# Designing a minibinder for a Clostridium DUF1284 protein

The surface that the binder covers on its target, a DUF1284 domain-containing protein from Clostridium, spans strands, helices and neighbouring loops. It mixes aromatic side chains with polar and charged ones.

Target sequence: MIKLRPHHLLCLQGYEGKGYDEFFTKNMDKIYDALNNDFSILFQLQTHNDSICECCPNKIDEFNCNSNEKIIAMDNKVLSKFNLKPNGVYNFHHTIEFINSKITYDIFENICGSCEWYDLGICKEKIFKK

Starting minibinder, 79 residues: SEAYRRALEQIREAADIAEEQLERKKNLSKEERKELRKSLSEAVSLILEYEYEAESPEAERKYDKIQERLVRIVEKLNQ

Computed backbone of the complex, before any changes:
Amino acid sequence: MIKLRPHHLLCLQGYEGKGYDEFFTKNMDKIYDALNNDFSILFQLQTHNDSICECCPNKIDEFNCNSNEKIIAMDNKVLSKFNLKPNGVYNFHHTIEFINSKITYDIFENICGSCEWYDLGICKEKIFKK
Amino acid sequence: SEAYRRALEQIREAADIAEEQLERKKNLSKEERKELRKSLSEAVSLILEYEYEAESPEAERKYDKIQERLVRIVEKLNQ
Repeated sequence: MIKLRPHHLLCLQGYEGKGYDEFFTKNMDKIYDALNNDFSILFQLQTHNDSICECCPNKIDEFNCNSNEKIIAMDNKVLSKFNLKPNGVYNFHHTIEFINSKITYDIFENICGSCEWYDLGICKEKIFKK
Repeated sequence: SEAYRRALEQIREAADIAEEQLERKKNLSKEERKELRKSLSEAVSLILEYEYEAESPEAERKYDKIQERLVRIVEKLNQ
């Protein structure tokens, strides 16, 4: 079963086939396709390195990455703002719809404002454009 | 709350049906597996409307047990 960190629920919406390197993007393409080709797909929330992190160059081990404190803070903000259960099992598409129905620009900035990709604006555009 | 408890019961019932089908039939078809995943998926989405931290510790323990079952069921359905 696909495992996702809470903040990846926002990052996946802005994914356009680009990332750190080809090893990362090949894994991300695989996960992205699996999620988007099945409207009934279930995933489990995970508050440590997930299926996407497996190919991330910033991964140190199962529980740590180069910006660990920042990443944990982003995850906790998603969990609290959207009342999601740590390690909960959810429908991916219904969870995305739920998040997008409640997210505001202020909430998005609070969660993602420190993200290294924030200034590109792609995630913001995709989440709020609908 | 009583609504939250009912949502958990619906998830439990969906899990019971899926486990029964997995135990009764040695080889579920692709279509049968897809239908069970769809039913589980619809049931688990009922919980999104509730603030799980605001519910009782008993309800949270009940949900934890259901979550453990769901993980095992989905892994079997994906085989």

All structures and binding outcomes here are computed, and none was measured in an experiment. Each round mutates the working design, the best binder so far, and its mutations are discarded unless predicted binding improves. Residues belong to the binder unless marked as the target's.

## Round 1

What follows from Glu49→Arg and Gln67→Ser? Glu49 has no stable partner, while Gln67 rests on target Gly88 and Val89 and hydrogen-bonds to the latter's backbone.

Result: The variant is expected to bind about as well as the working design. Ser67 only grazes target Asn87, Gly88 and Val89, suggesting that the glutamine's hydrogen bond is dispensable.

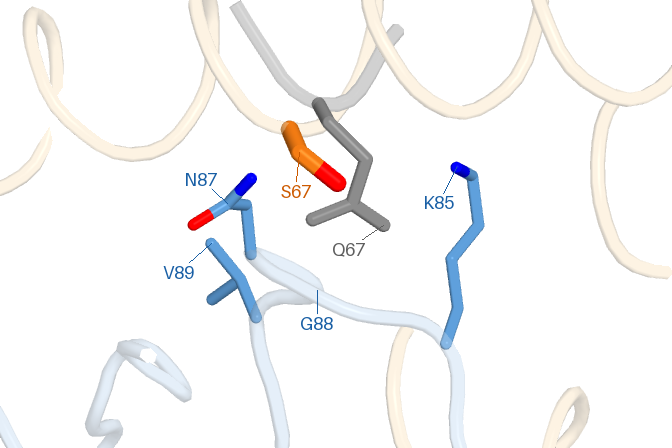
Gln67→Ser beside target Asn87, Gly88 and Val89, with the old side chain gray, the new one orange and target residues blue. Here and below, any dashes link polar atoms that lie close in one sampled model; some don't hold up in repeat predictions, and the text doesn't count them.

## Round 2

How do Ser41→Leu, Glu60→Ile and Asp64→Gln fare? Ser41, on helix 2, touches target Ser40 and Leu42 and hydrogen-bonds to target Asn91. Both acids, on helix 3, form salt bridges with target Lys85.

Result: A much weaker binder is expected, and no reliable pose emerges. Removing both charged partners of the lysine along with the serine's hydrogen bond may be too much at once.

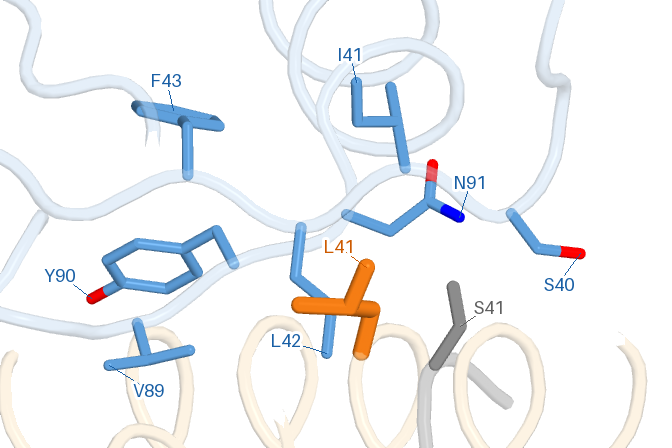
Ser41→Leu, overlaid on the earlier pose, near target Ser40, Leu42 and Asn91.

## Round 3

What about Val44→Tyr, Glu51→Asp and Ser56→Asn? Val44 lies against target Tyr90 and Glu51 against target Asn83, while Ser56, in a loop, makes no lasting contact.

Result: This is expected to be a far weaker binder, and it cannot be placed with confidence. Tyrosine may be too bulky for the valine's space, though the other mutations could contribute.

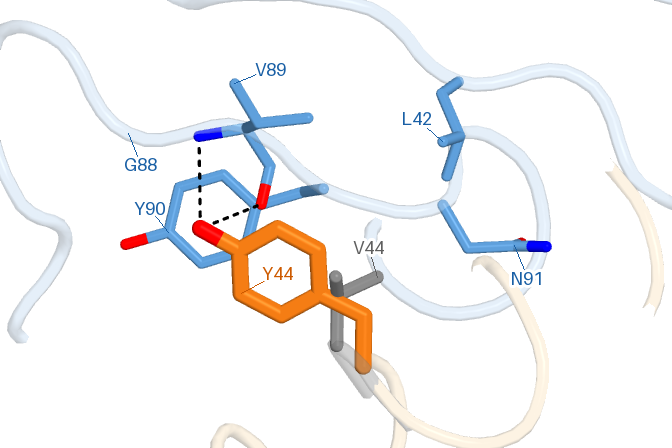
Val44→Tyr with target Leu42, Val89, Tyr90 and Asn91.

## Round 4

What do Arg37→Leu, Ser41→Met and Tyr50→Ser do? Arg37 brushes target Asp38 and Ser40, Ser41 hydrogen-bonds to target Asn91, and Tyr50 skims target Asn83.

Result: Predicted binding is essentially unchanged. Met41 lies against target Ser40, Leu42 and Asn91, while Leu37 and Ser50 have no steady partners and Asp64 loses its salt bridge. Packing by the flexible methionine may make up for the serine's hydrogen bond.

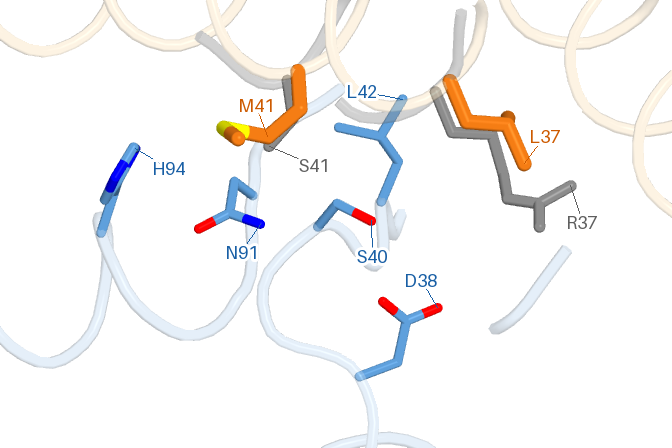
Ser41→Met and Arg37→Leu near target Asp38, Ser40, Leu42 and Asn91.

## Round 5

What happens with Leu40→Met and Val71→Leu? Leu40 just reaches target Leu42, and Val71, on helix 3, rests on target Met1.

Result: The variant is expected to be a much weaker binder. Met40 makes no stable contact, while Leu71 reaches target Met1, Gln44 and Val89. Leu48 loses target His94, and Tyr52 loses target Leu84 and Lys85, so the new side chains may disturb how helix 2 sits.

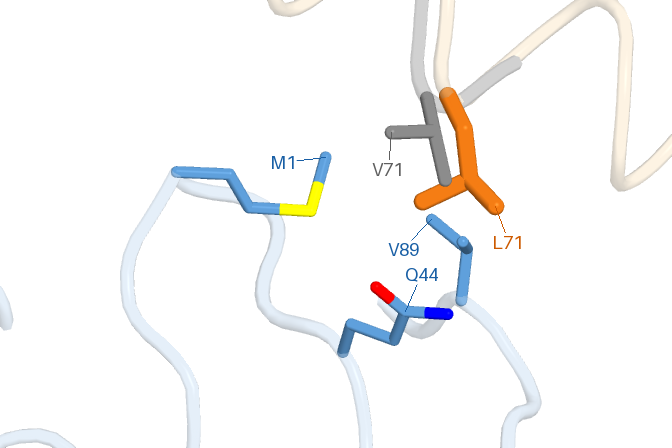
Val71→Leu with target Met1, Gln44 and Val89.

## Round 6

How does the design respond to Arg37→Lys and Leu70→Ile? Arg37 lightly touches target Asp38 and Ser40, and Leu70 leans on target Val89.

Result: An about equally strong binder is expected. Lys37 grazes target Ser40, Ile70 grazes target Val89, and Gln67 gains a hydrogen bond to the backbone of target Asn87. Both mutations preserve side-chain character, which probably limits their effect.

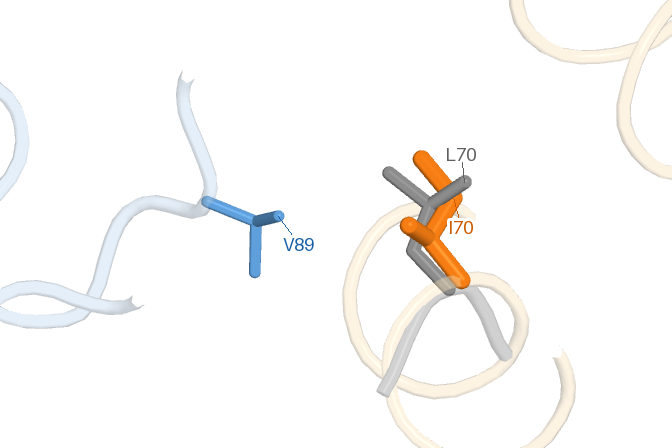
Leu70→Ile beside target Val89.

## Round 7

What comes of Lys38→Ser and Tyr52→Val? Lys38 skims target Ser40, while Tyr52 lies across the target loop of Asn83, Leu84 and Lys85.

Result: Expected binding stays about level. Ser38 still skims the same serine, and Val52 keeps only target Lys85. The ring's wider coverage of the loop seems to add little.

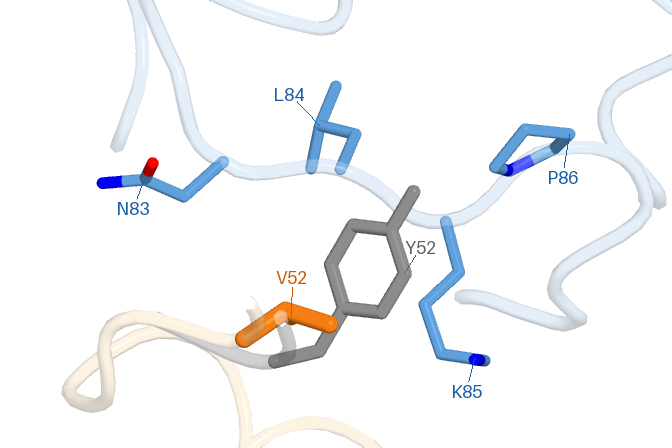
Tyr52→Val with target Asn83, Leu84 and Lys85.

## Round 8

What is the effect of Leu40→Gln and Ser41→Asp? Leu40 brushes target Leu42, and Ser41 sits among target Ser40, Leu42 and Asn91.

Result: The prediction is a far weaker binder with no dependable pose. Burying a negative charge at position 41 may be costly, as may losing the hydrophobic leucine next door.

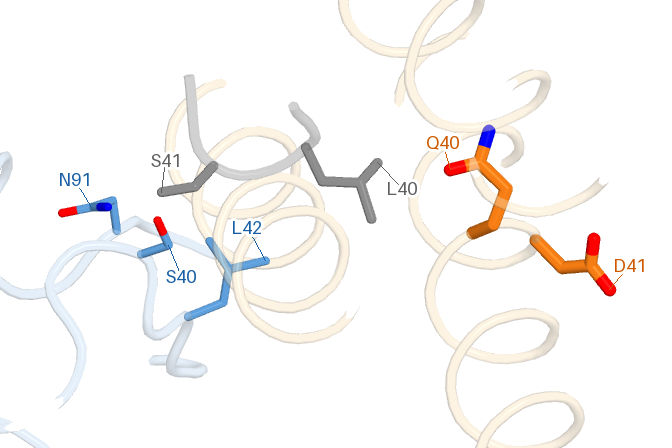
Ser41→Asp and Leu40→Gln, overlaid on the earlier pose, near target Ser40, Leu42 and Asn91.

## Round 9

Where do Val44→Gln and Leu48→Lys lead? Val44 touches target Tyr90, and Leu48 nestles among target Tyr90, His94 and Phe98.

Result: This design is expected to be a much weaker binder, and its position on the target is uncertain. The aromatic patch probably offers polar and charged groups little in return for the water they must shed.

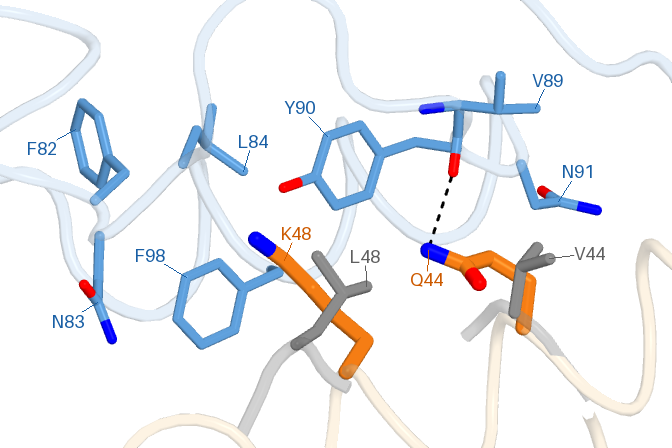
Leu48→Lys and Val44→Gln with target Leu84, Tyr90 and Phe98.

## Round 10

What about Ser41→Pro and Val44→Pro? The serine hydrogen-bonds to target Asn91, and the valine, one helical turn along, meets target Tyr90.

Result: A far weaker binder is expected, with no convincing placement. Proline lacks the backbone hydrogen needed for helical hydrogen bonding, so two of them likely distort helix 2.

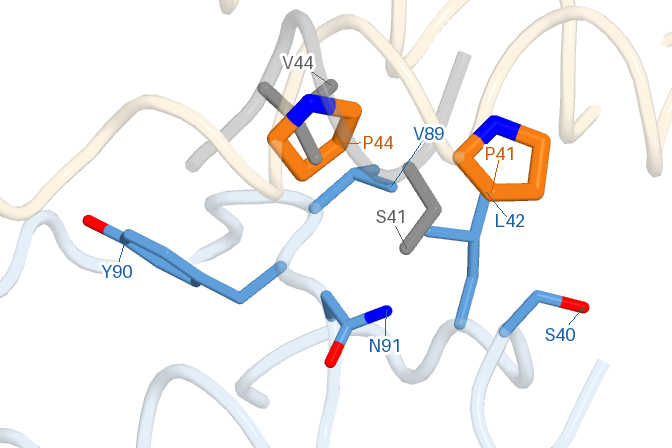
Val44→Pro and Ser41→Pro near target Ser40, Tyr90 and Asn91.

## Round 11

How do Leu48→Arg, Glu51→Met and Glu60→Asp fare? Leu48 occupies the aromatic patch, Glu51 touches target Asn83, and Glu60 pairs with target Lys85.

Result: The variant is expected to be a weaker binder. Arg48 still contacts target Tyr90, His94 and Phe98, Met51 meets target Lys85, and Asp60 keeps the salt bridge. Arginine's carbon chain may partly imitate leucine while its charge suits the patch poorly.

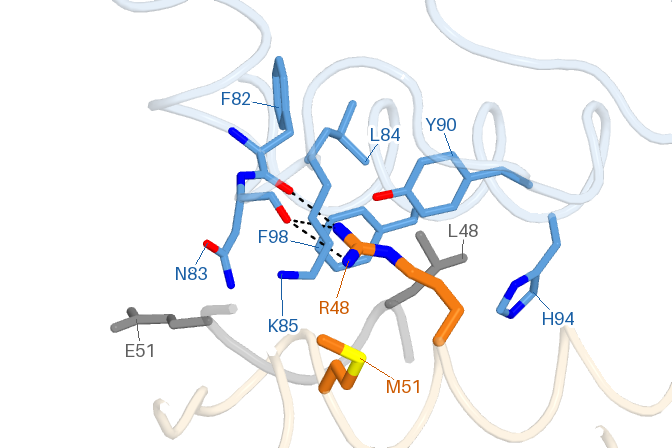
Leu48→Arg and Glu51→Met with target Lys85, Tyr90, His94 and Phe98.

## Round 12

What do Lys38→Glu, Val44→Ala and Ser45→Ala do? Lys38 grazes target Ser40, Val44 rests on target Tyr90, and Ser45 hydrogen-bonds to target His94.

Result: Together they are expected to give a weaker binder. Glu38 settles against target Ser40, but Ala44 has no steady contact and Ala45 touches target His94 without a hydrogen bond. The two truncations are the likelier cause.

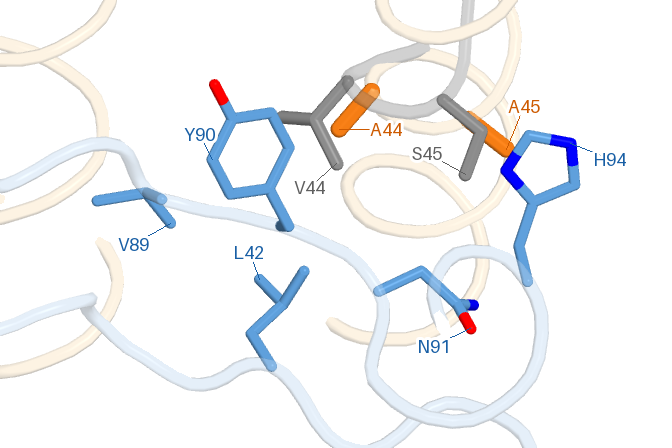
Val44→Ala and Ser45→Ala beside target Tyr90, Asn91 and His94.

## Round 13

What happens with Ser41→Leu and Glu49→Leu? Ser41 contacts target Ser40, Leu42 and Asn91, whereas Glu49 has no regular partner.

Result: A weaker binder is predicted. Leu41 touches target Ser40, Asn91 and His94 without the hydrogen bond, and Leu49 stays unengaged. Since methionine is tolerated at position 41 in round 4, leucine's branched shape may matter more than its size.

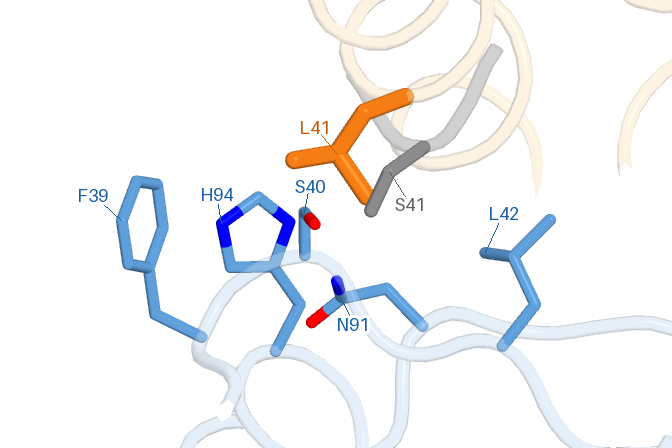
Ser41→Leu with target Ser40, Leu42, Asn91 and His94.

## Round 14

What follows from Tyr52→His and Val74→Ser? Tyr52 covers target Asn83, Leu84 and Lys85, and Val74 lies against target Met1.

Result: The variant is expected to be a comparable binder. His52 retains target Leu84 and Lys85, while Ser74 only brushes target Met1. Both positions appear forgiving.

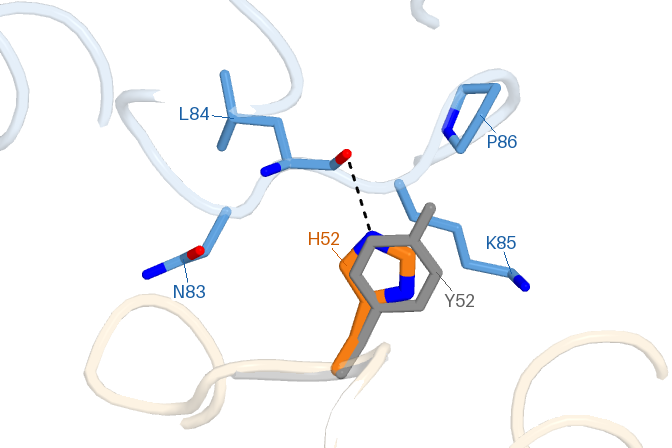
Tyr52→His beside target Asn83, Leu84 and Lys85.

## Round 15

What comes of Arg37→Gln and Lys38→Glu? Both original residues lightly touch target Ser40, and Arg37 also skims target Asp38.

Result: This is expected to be a stronger binder, and it becomes the working design. Gln37 hydrogen-bonds to target Asp38 and Ser40, including the serine's backbone. Glu38 rests on that serine, and Lys34 gains a salt bridge to target Asp38. Glutamine's amide can both donate and accept hydrogen bonds, which plausibly suits this polar loop, though neither mutation is tested alone.

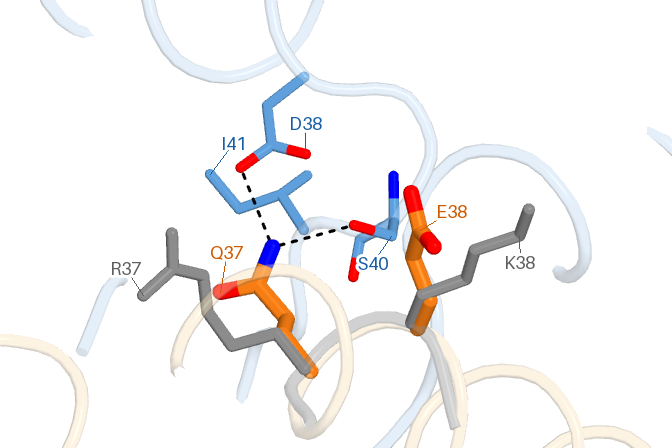
Arg37→Gln and Lys38→Glu with target Asp38, Ser40 and Ile41.

## Round 16

How does the design respond to Lys34→Pro, Ser45→Leu and Asn78→Asp? Lys34 engages target Asp38 and Ser40, Ser45 hydrogen-bonds to target His94, and Asn78 grazes target Met1.

Result: A weaker binder than the working design is expected, and the pose shifts. Pro34 makes no lasting contact, and Leu45 touches target His94 without a hydrogen bond. These losses probably outweigh Asp78's new hydrogen bond to the backbone of target Met1.

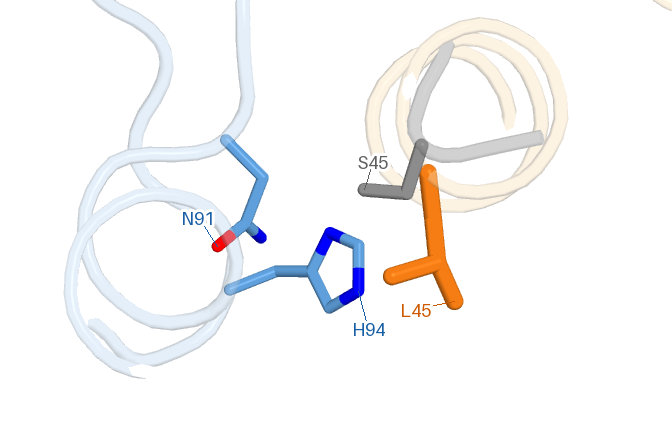
Ser45→Leu near target Asn91 and His94.

## Round 17

What is the effect of Glu51→His, Glu60→Leu and Tyr63→Ala? Glu51 touches target Asn83, and Glu60 forms a salt bridge with target Lys85. Tyr63 leans on that lysine and hydrogen-bonds to the backbone of target Val89.

Result: The variant is expected to be a stronger binder and takes over as the working design. His51 lies against target Lys85, while Leu60 and Ala63 have no stable partners. Gln37 gains target Leu42, and Val44 gains target Val89 and Asn91. Helix 2 may sit more snugly, but the contacts do not fully explain the gain.

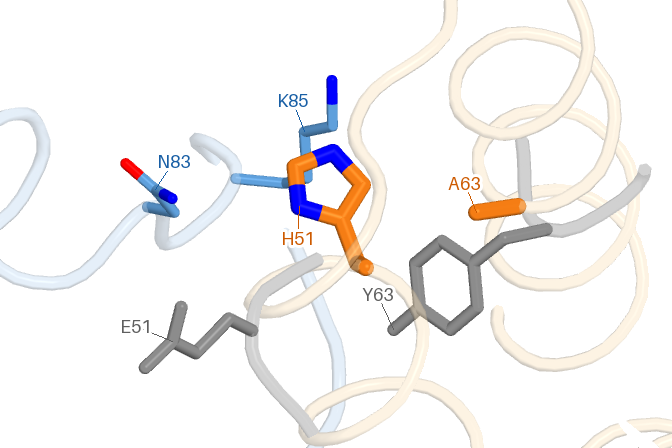
Tyr63→Ala and Glu51→His near target Asn83 and Lys85, with the old binder overlaid on the new pose.

## The best design

The design from round 17 is the best overall and is expected to be a far stronger binder than the start, with a confidently modelled interface. It carries Arg37→Gln, Lys38→Glu, Glu51→His, Glu60→Leu and Tyr63→Ala.

Final sequence: SEAYRRALEQIREAADIAEEQLERKKNLSKEERKELQESLSEAVSLILEYHYEAESPEALRKADKIQERLVRIVEKLNQ

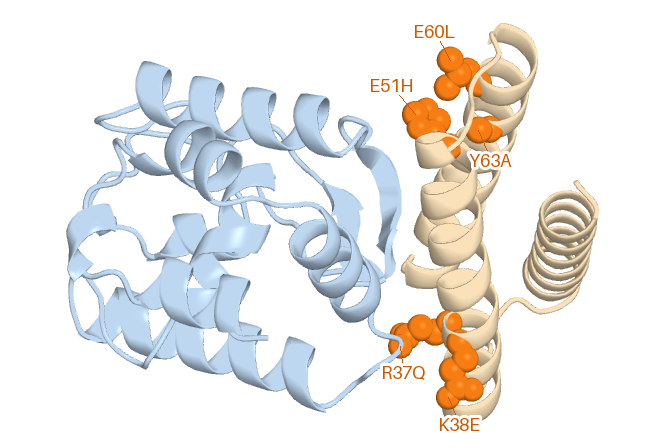
The whole final complex, with the target pale blue, the binder pale orange and side chains that differ from the start as orange spheres.

## What does this target want from a binder?

The predictions favor a helix with medium-sized hydrophobic side chains at its centre: Val44 against target Val89 and Tyr90, and Leu48 among target Leu84, Tyr90, His94 and Phe98. Beside them, they favor small hydrogen-bonding residues, Ser41 for target Asn91 and Ser45 for target His94.

At the target's Asp38 and Ser40, the favored arrangement is a polar cluster of Lys34, Gln37 and Glu38. Target Lys85 is met by His51 and a salt bridge from Asp64, and a second acid at position 60 appears unnecessary. Positions 52, 67, 70 and 74 accept the substitutions tried.

Because mutations come in groups, individual blame is inferred. Still, the predictions argue against prolines in helix 2, positive charge at 48, aspartate or leucine at 41, nonpolar replacements at 45, and bulky, polar or very small residues at 44. They also advise caution in changing Leu40 and Val71, or in removing both acids that face target Lys85.